Substitutions in an antibody Fv directed at a bacterial cytotoxin

Target, a bacterial cytotoxin: MHPSLKRKVKASLKMILSDIYSGKALMDEFSGLRSFRVSSFRIIYIIKEPEHIELVALGPREHIYKETFRILQKGEGRSSGEREQAG

Starting Fv (VH and VL, each numbered sequentially): VH: EVQLVESGGGLVQPGGSLRLSCAASGFSINEAAMHWVRQAPGKGLEWVASISVLTGYRSYADSVKGRFTISADTSKNTAYLQMNSLRAEDTAVYYCARRDPDNPSDDYGATALAYWGQGTLVTVSS VL: DIQMTQSPSSLSASVGDRVTITCRASQSISYYVAWYQQKPGKAPKLLIYSADNLQSGVPSRFSGSRSGTDFTLTISSLQPEDFATYYCQQDQPGSFPLTFGQGTKVEIK

Predicted structure:
């Protein structure tokens, strides 16, 4: 990752921690997730009780939603924890 | 073609339990949020619960929180609504529904609730 | 919670009439309103999404519009098959509960 982008991402994470609702709410299959814009990149995160966040994915806008789907699908297939729905 | 088929409705006494199923075909249920919407006889539509299988997100109407549980089984491509501590006011036709992902406006939203099942009747009576 | 106040609760109209149904949101919801048609014994059918977008397969006599928090469904020339109850719904991303208007029953005379 380019150093200037790395600094922007770090600053954006601080902004999200100061207001966990600052990202846009996603819908449909991504319900429960939020997307925060960092130039052409997106930070995908979820709010956990009590008011903590969990980072799900980070990447360029044009690929982030396919990558988020792949990450969550892999976690669903391999996980025995809180995201596994069948089993 | 997208199809949703509800089942599991019936007559149950107050305080009883019932599990509704929503069998999906034409898509994988991890590709959508699944919604339950109910309609009491002669009344309007009331949202009950939603699940995103992909994210694990669940949400419930205040009227059913603590009594109803929405879940899904991807191996059966089926969503469920477990209804416990049933009350007379839970009497309704229960629909499952999902959005159409083909949204020409290019927000990664979908349309609104474009696909609905036929509904299954739940009657809570002594 | 966002309330959707729908009016009128019922109306009677003749084939060919222009019919207008209104919903008001209790707060700003941008354009995130859907309209559904429901016939007796059947599931709701999506007509309009995002306030003014016609769902695929819905006749062009149906249209939607927005003015602030006031939303309108219009049937430009009522047909016999348009006997139904119509519902609006707020559909804002991340805004739960999903809330419906109380419905408008359209009867043909």
């Amino acid at each position: 990752m380019h150093p200037s982008l790395k600094r922007k991402v770090k600053a954006s994470l601080k902004m999200i921690l100061s207001d966990i609702y600052s990202g846009k709410a996603l819908m449909d299959e991504f319900s429960g997730l939020r997307s925060f814009r960092v130039s052409s990149f997106r930070i995908i995160y979820i709010i956990k009780e009590p008011e903590h966040i969990e980072l799900v994915a980070l990447g360029p806008r044009e690929h982030i939603y396919k990558e988020t789907f792949r990450i969550l699908q892999k976690g669903e297939g391999r996980s025995s924890g809180e995201r596994e729905q069948a089993g | 073609e997208v199809q949703l088929v509800e089942s599991g409705g019936g007559l149950v006494q107050p305080g009883g339990s019932l599990r509704l199923s929503c069998a999906a075909s034409g898509f994988s249920i991890n590709e959508a949020a699944m919604h339950w919407v109910r309609q009491a006889p002669g009344k309007g539509l009331e949202w009950v619960a939603s699940i995103s299988v992909l994210t694990g997100y669940r949400s419930y109407a205040d009227s059913v929180k603590g009594r109803f549980t929405i879940s899904a089984d991807t191996s059966k491509n089926t969503a469920y609504l477990q209804m416990n501590s049933l009350r007379a006011e839970d009497t309704a036709v229960y629909y499952c529904a999902r959005r159409d992902p083909d949204n020409p406006s290019d927000d990664y939203g979908a349309t609104a609730l474009a696909y609905w099942g036929q509904g299954t009747l739940v009657t809570v009576s002594s | 919670d966002i309330q959707m106040t729908q009016s009128p609760s019922s109306l009677s109209a003749s084939v060919g009439d222009r019919v207008t149904i209104t919903c008001r949101a209790s707060q700003s919801i941008s354009y995130y309103v859907a309209w559904y048609q429901q016939k007796p014994g059947k599931a709701p059918k999506l007509l309009i999404y995002s306030a003014d977008n016609l769902q695929s397969g819905v006749p062009s006599r149906f249209s939607g519009s927005r003015s602030g928090t006031d939303f309108t469904l219009t049937i430009s020339s009522l047909q016999p098959e348009d006997f139904a109850t119509y519902y609006c719904q707020q559909d804002q991303p991340g805004s739960f509960p999903l809330t419906f208007g109380q419905g408008t029953k359209v009867e043909i005379k």

Every structure and every effect on binding described here was computed rather than measured.

1. The first variant carried arginine in place of VH Tyr57 and ranked far worse than the starting design. The tyrosine, in CDR-H2, had rested against Ser31 and Gly32 in a target loop. No reliable pose emerged with arginine, whose flexible, charged side chain may have covered these small residues less well than a flat ring.

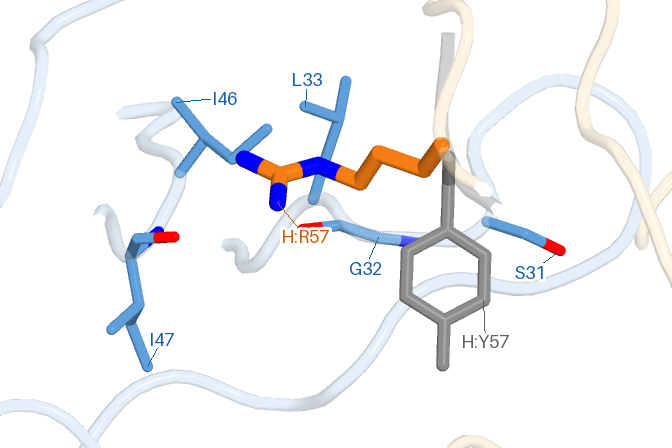
Arginine in place of VH Tyr57, overlaid on the earlier pose near target Ser31 and Gly32, with the old side chain gray, the new one orange and the target blue. In every panel, a dashed line is a polar contact in that particular model; the text goes by what most predictions agree on, which may be fewer bonds.

2. Histidines in place of VH Ala33 and Val53, phenylalanine in place of Thr55 and isoleucine in place of Tyr108 were together predicted to impair binding severely. Ala33 had formed a backbone hydrogen bond to target Asp28, and Val53 had grazed target Glu76. Thr55 had lain against target Phe30 and Leu33, and Tyr108 against target Leu26 and Tyr65. The new complex was too uncertain to interpret, and no single substitution could be blamed.

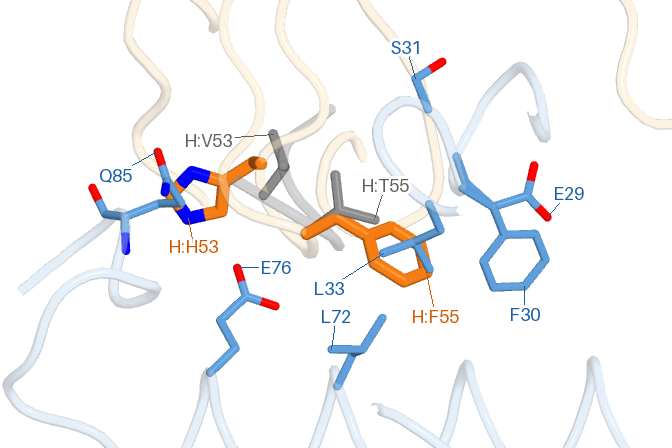
Phenylalanine in place of VH Thr55 and histidine in place of Val53, overlaid on the earlier pose near target Phe30, Leu33 and Glu76.

3. Phenylalanine in place of VH Tyr57 gave a large predicted loss. It kept the ring that had met target Ser31 and Gly32, yet could not be docked with confidence. This suggested that the hydroxyl mattered, although the tyrosine's contacts did not show why.

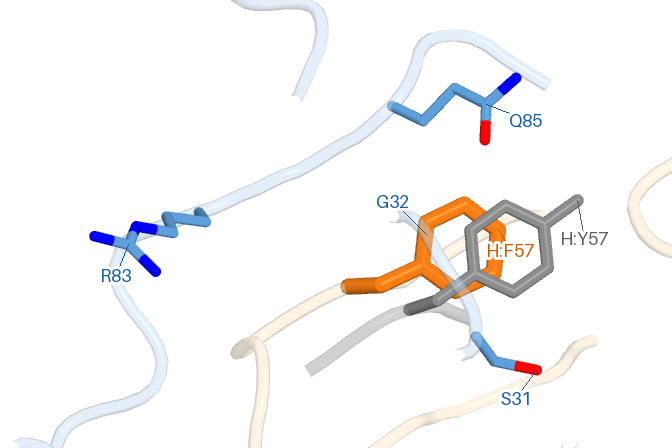
Phenylalanine in place of VH Tyr57, with target Ser31 and Gly32.

4. With aspartate in place of VH Ser52 and asparagine in place of VH Arg98, the design ranked much worse. Ser52 had hydrogen-bonded to the backbone of target Glu29, while Arg98 had just reached target Asp28. Both substitutions made the binder more negative beside an acidic loop, a possible cause, but the pose was unresolved and their effects were inseparable.

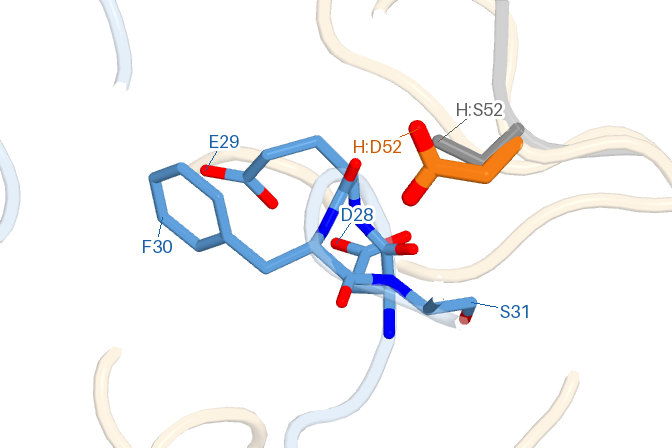
Aspartate in place of VH Ser52, overlaid on the earlier pose near target Asp28 and Glu29.

5. Serine in place of VH Asn30, combined with isoleucine in place of VH Leu54, was predicted to impair binding greatly. Asn30 had made only glancing contacts, whereas Leu54 had nestled among target Glu29, Phe30, Phe69 and Leu72, where a loop meets a helix. Disturbing this largely hydrophobic patch was a plausible cause, though no dependable model showed it.

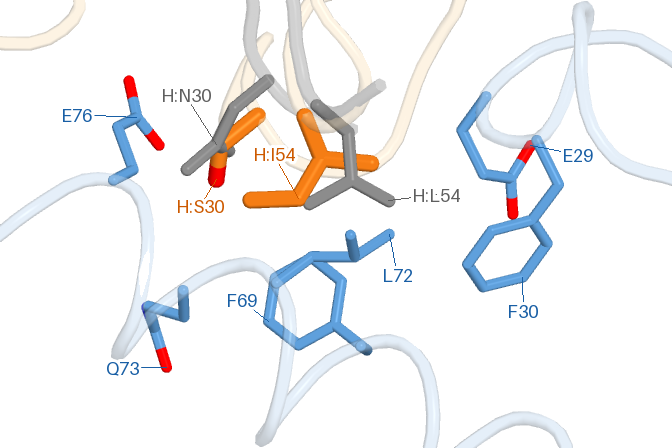
Isoleucine in place of VH Leu54 and serine in place of Asn30, with target Phe30, Phe69 and Leu72.

6. A large predicted loss followed from isoleucine in place of VH Tyr57. Nothing could be placed reliably against target Ser31 and Gly32. Since charged, aromatic and aliphatic replacements had all ranked far worse, the site seemed to need both the tyrosine's ring and its hydroxyl.

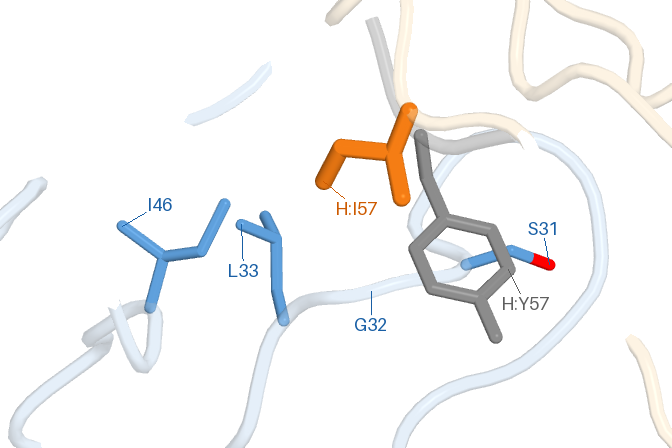
Isoleucine in place of VH Tyr57, overlaid on the earlier pose near target Ser31 and Gly32.

7. On its own, isoleucine in place of VH Leu54 ranked worse, and the pose was again uncertain. Isoleucine matches leucine in size but branches nearer the backbone, so shape probably mattered against target Phe30, Phe69 and Leu72. The loss was milder than in variant 5, suggesting that VH Ser30 had added to it there.

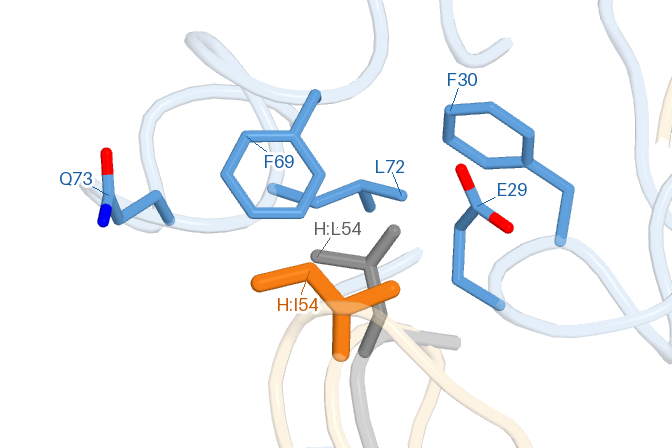
Isoleucine in place of VH Leu54, with target Glu29, Phe30, Phe69 and Leu72.

8. Tyrosine in place of VH Thr55 was predicted to impair binding sharply. Threonine had both touched target Phe30 and Leu33 and hydrogen-bonded to the backbone of target Ser31. No credible pose remained, and a bulky ring presumably could not fill both roles in the same space.

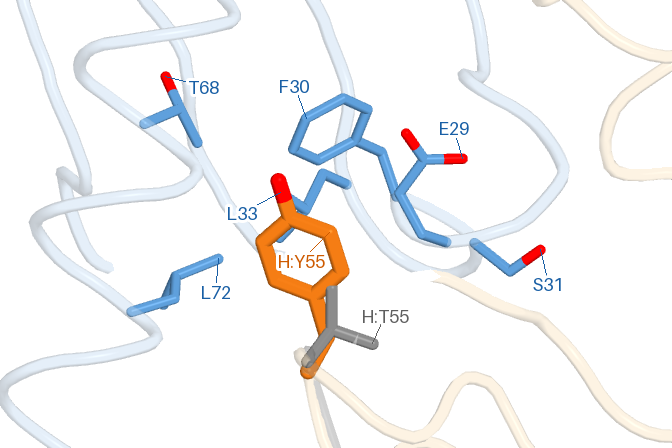
Tyrosine in place of VH Thr55, overlaid on the earlier pose near target Phe30, Ser31 and Leu33.

9. The variant with asparagine in place of VH Ala32 ranked far worse. This CDR-H1 alanine had only brushed target Asp28 and Glu29, and the new pose was unreliable. Such light contacts did not explain the loss, though the larger side chain may have crowded the CDR.

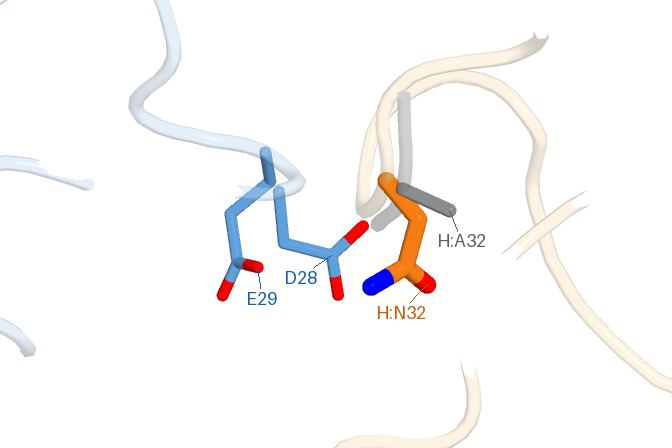
Asparagine in place of VH Ala32, overlaid on the earlier pose near target Asp28 and Glu29.

10. Leucine in place of VH Val53 produced a large predicted loss. Valine had scarcely reached target Glu76, and the variant had no well-defined pose. The contacts offered no explanation, but a change here may have displaced the neighbouring VH Leu54 and Thr55.

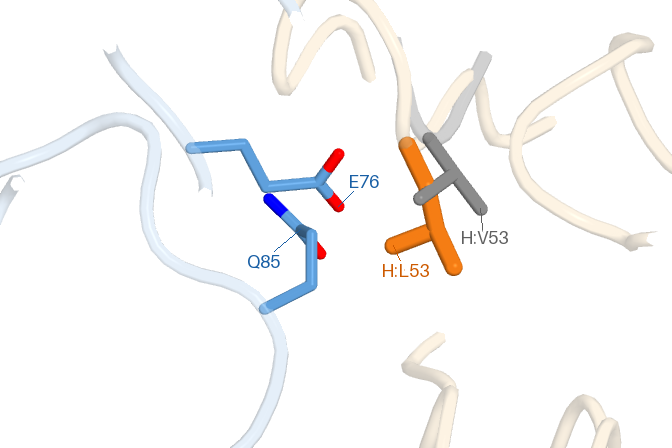
Leucine in place of VH Val53, overlaid on the earlier pose near target Glu76.

11. Tyrosine in place of VH Asp107 was predicted to improve binding, and this variant replaced the starting design as the best design so far. The aspartate, in CDR-H3, had made no lasting target contact. Tyrosine settled against target Phe30 and Tyr65, and its backbone hydrogen-bonded to that of target Met27. The gain probably came from adding an aromatic partner for these rings, perhaps helped by removing a negative charge near the acidic loop.

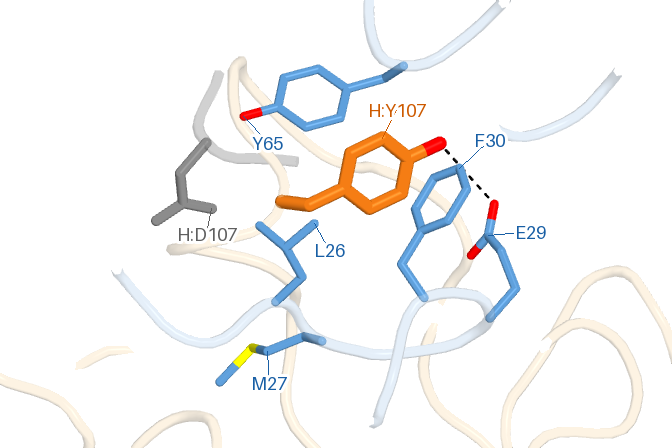
Tyrosine in place of VH Asp107, with the earlier binder overlaid on the new pose, near target Met27, Phe30 and Tyr65.

12. Glutamate in place of VH Tyr108 ranked better than variant 11 and was kept. With VH Tyr107 present, Tyr108 had lain against target Lys24 rather than its original partners, Leu26 and Tyr65. Glutamate retained the Lys24 contact, and its negative charge may have suited the lysine better, although no salt bridge was seen.

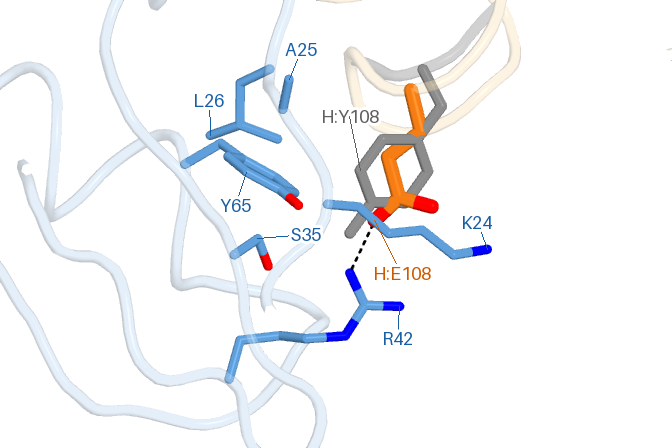
Glutamate in place of VH Tyr108, with target Lys24, Leu26 and Tyr65.

13. Leucine in place of VH Asn30 and proline in place of VL Gly94 together gave a predicted gain over variant 12, and both were carried forward. Asn30 had skimmed target Glu29, Phe69 and Gln73, whereas leucine packed against Glu76 on the target helix. Proline, like glycine, only grazed the target, but may have stiffened CDR-L3. Elsewhere, target Asp28 gained a hydrogen bond from VH His35 and switched its salt bridge from VH Arg98 to Arg99, while VH Glu31 left target Phe69. Neither substitution could be credited alone.

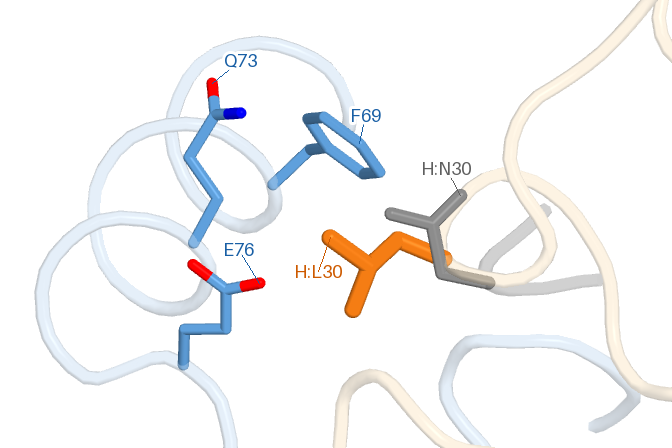
Leucine in place of VH Asn30, with target Phe69, Gln73 and Glu76.

14. Serine in place of VH Asp102, aspartate in place of VH Gly109, proline in place of VH Ala110 and aspartate in place of VL Pro93 jointly ranked better, making this the best design so far. The pose shifted, and target Met27, previously against VL Pro93, now met VH Pro110 and VL Pro94. The new serine and aspartates touched the target only lightly. VH Glu31 returned to target Phe69, but VH His35 lost its hydrogen bond and VH Arg99 its salt bridges to target Asp28 and Glu29. Nonpolar packing around the methionine may have outweighed these losses, though no substitution was tested separately.

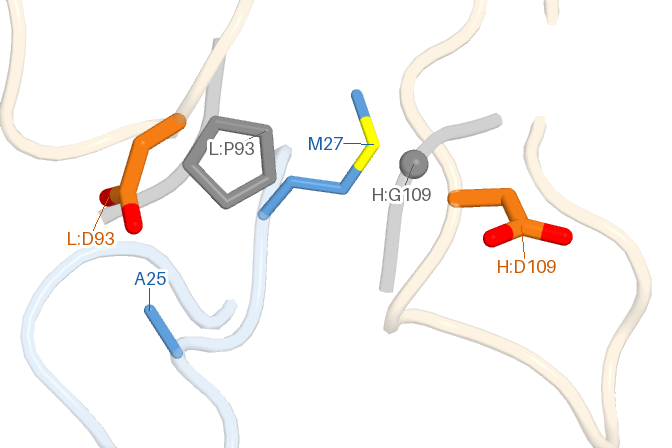
Aspartates in place of VL Pro93 and VH Gly109, with target Ala25 and Met27.

15. Glutamate in place of VH Ala32, leucine in place of Thr55, histidine in place of Arg99 and methionine in place of Asp109 ranked far worse than variant 14, and none was kept. Ala32 and Asp109 had been marginal contacts, while Arg99 had lain against target Met27 and Asp28. Leucine lacked the hydroxyl with which Thr55 could bond to target Ser31, and glutamate brought negative charge towards the acidic loop. Without a trustworthy pose, these remained only possible causes.

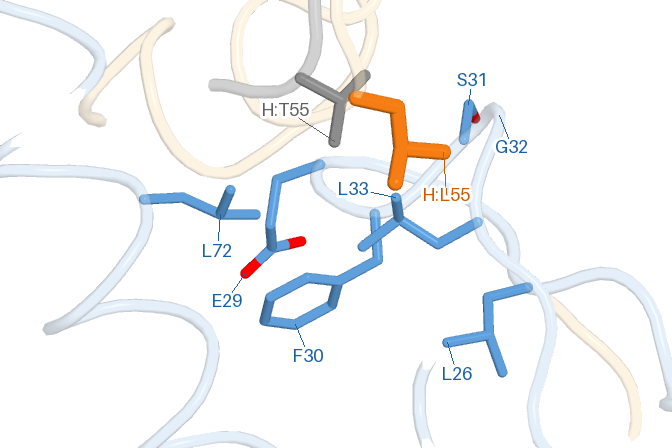
Leucine in place of VH Thr55, overlaid on the earlier pose near target Phe30, Ser31 and Leu33.

Variant 14 was the best design overall, ranking far better than the start with a confidently predicted interface. It combined the substitutions of variants 11 to 14.

Final Fv: VH: EVQLVESGGGLVQPGGSLRLSCAASGFSILEAAMHWVRQAPGKGLEWVASISVLTGYRSYADSVKGRFTISADTSKNTAYLQMNSLRAEDTAVYYCARRDPSNPSDYEDPTALAYWGQGTLVTVSS VL: DIQMTQSPSSLSASVGDRVTITCRASQSISYYVAWYQQKPGKAPKLLIYSADNLQSGVPSRFSGSRSGTDFTLTISSLQPEDFATYYCQQDQDPSFPLTFGQGTKVEIK

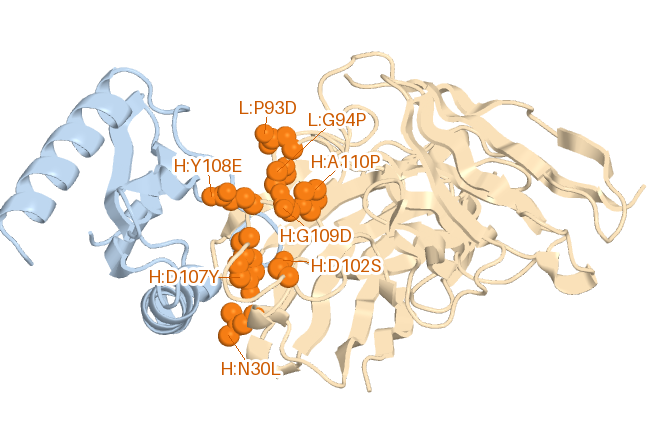
The final complex, with the target pale blue, the binder pale orange and side chains that differ from the start as orange spheres.

The predictions favored a binder that embraced the target loop from Lys24 to Leu33 and the adjoining helix. CDR-H2 was best left intact, with VH Ser52 and Thr55 as small hydrogen-bonding residues against the target backbone, Leu54 in the hydrophobic patch and Tyr57 over target Ser31 and Gly32. VH Ala33 and Arg99 stayed against target Asp28. Predicted gains came from tyrosine at VH 107 against target Phe30 and Tyr65, and from glutamate at VH 108 beside target Lys24. Leucine at VH 30 and prolines at VH 110 and VL 94, the latter two flanking target Met27, were favored only within combinations. The predictions argued against larger side chains at VH 32, 53 and 55, against even conservative replacement of VH Leu54 or Tyr57 and, more tentatively, against added negative charge facing target Asp28 and Glu29.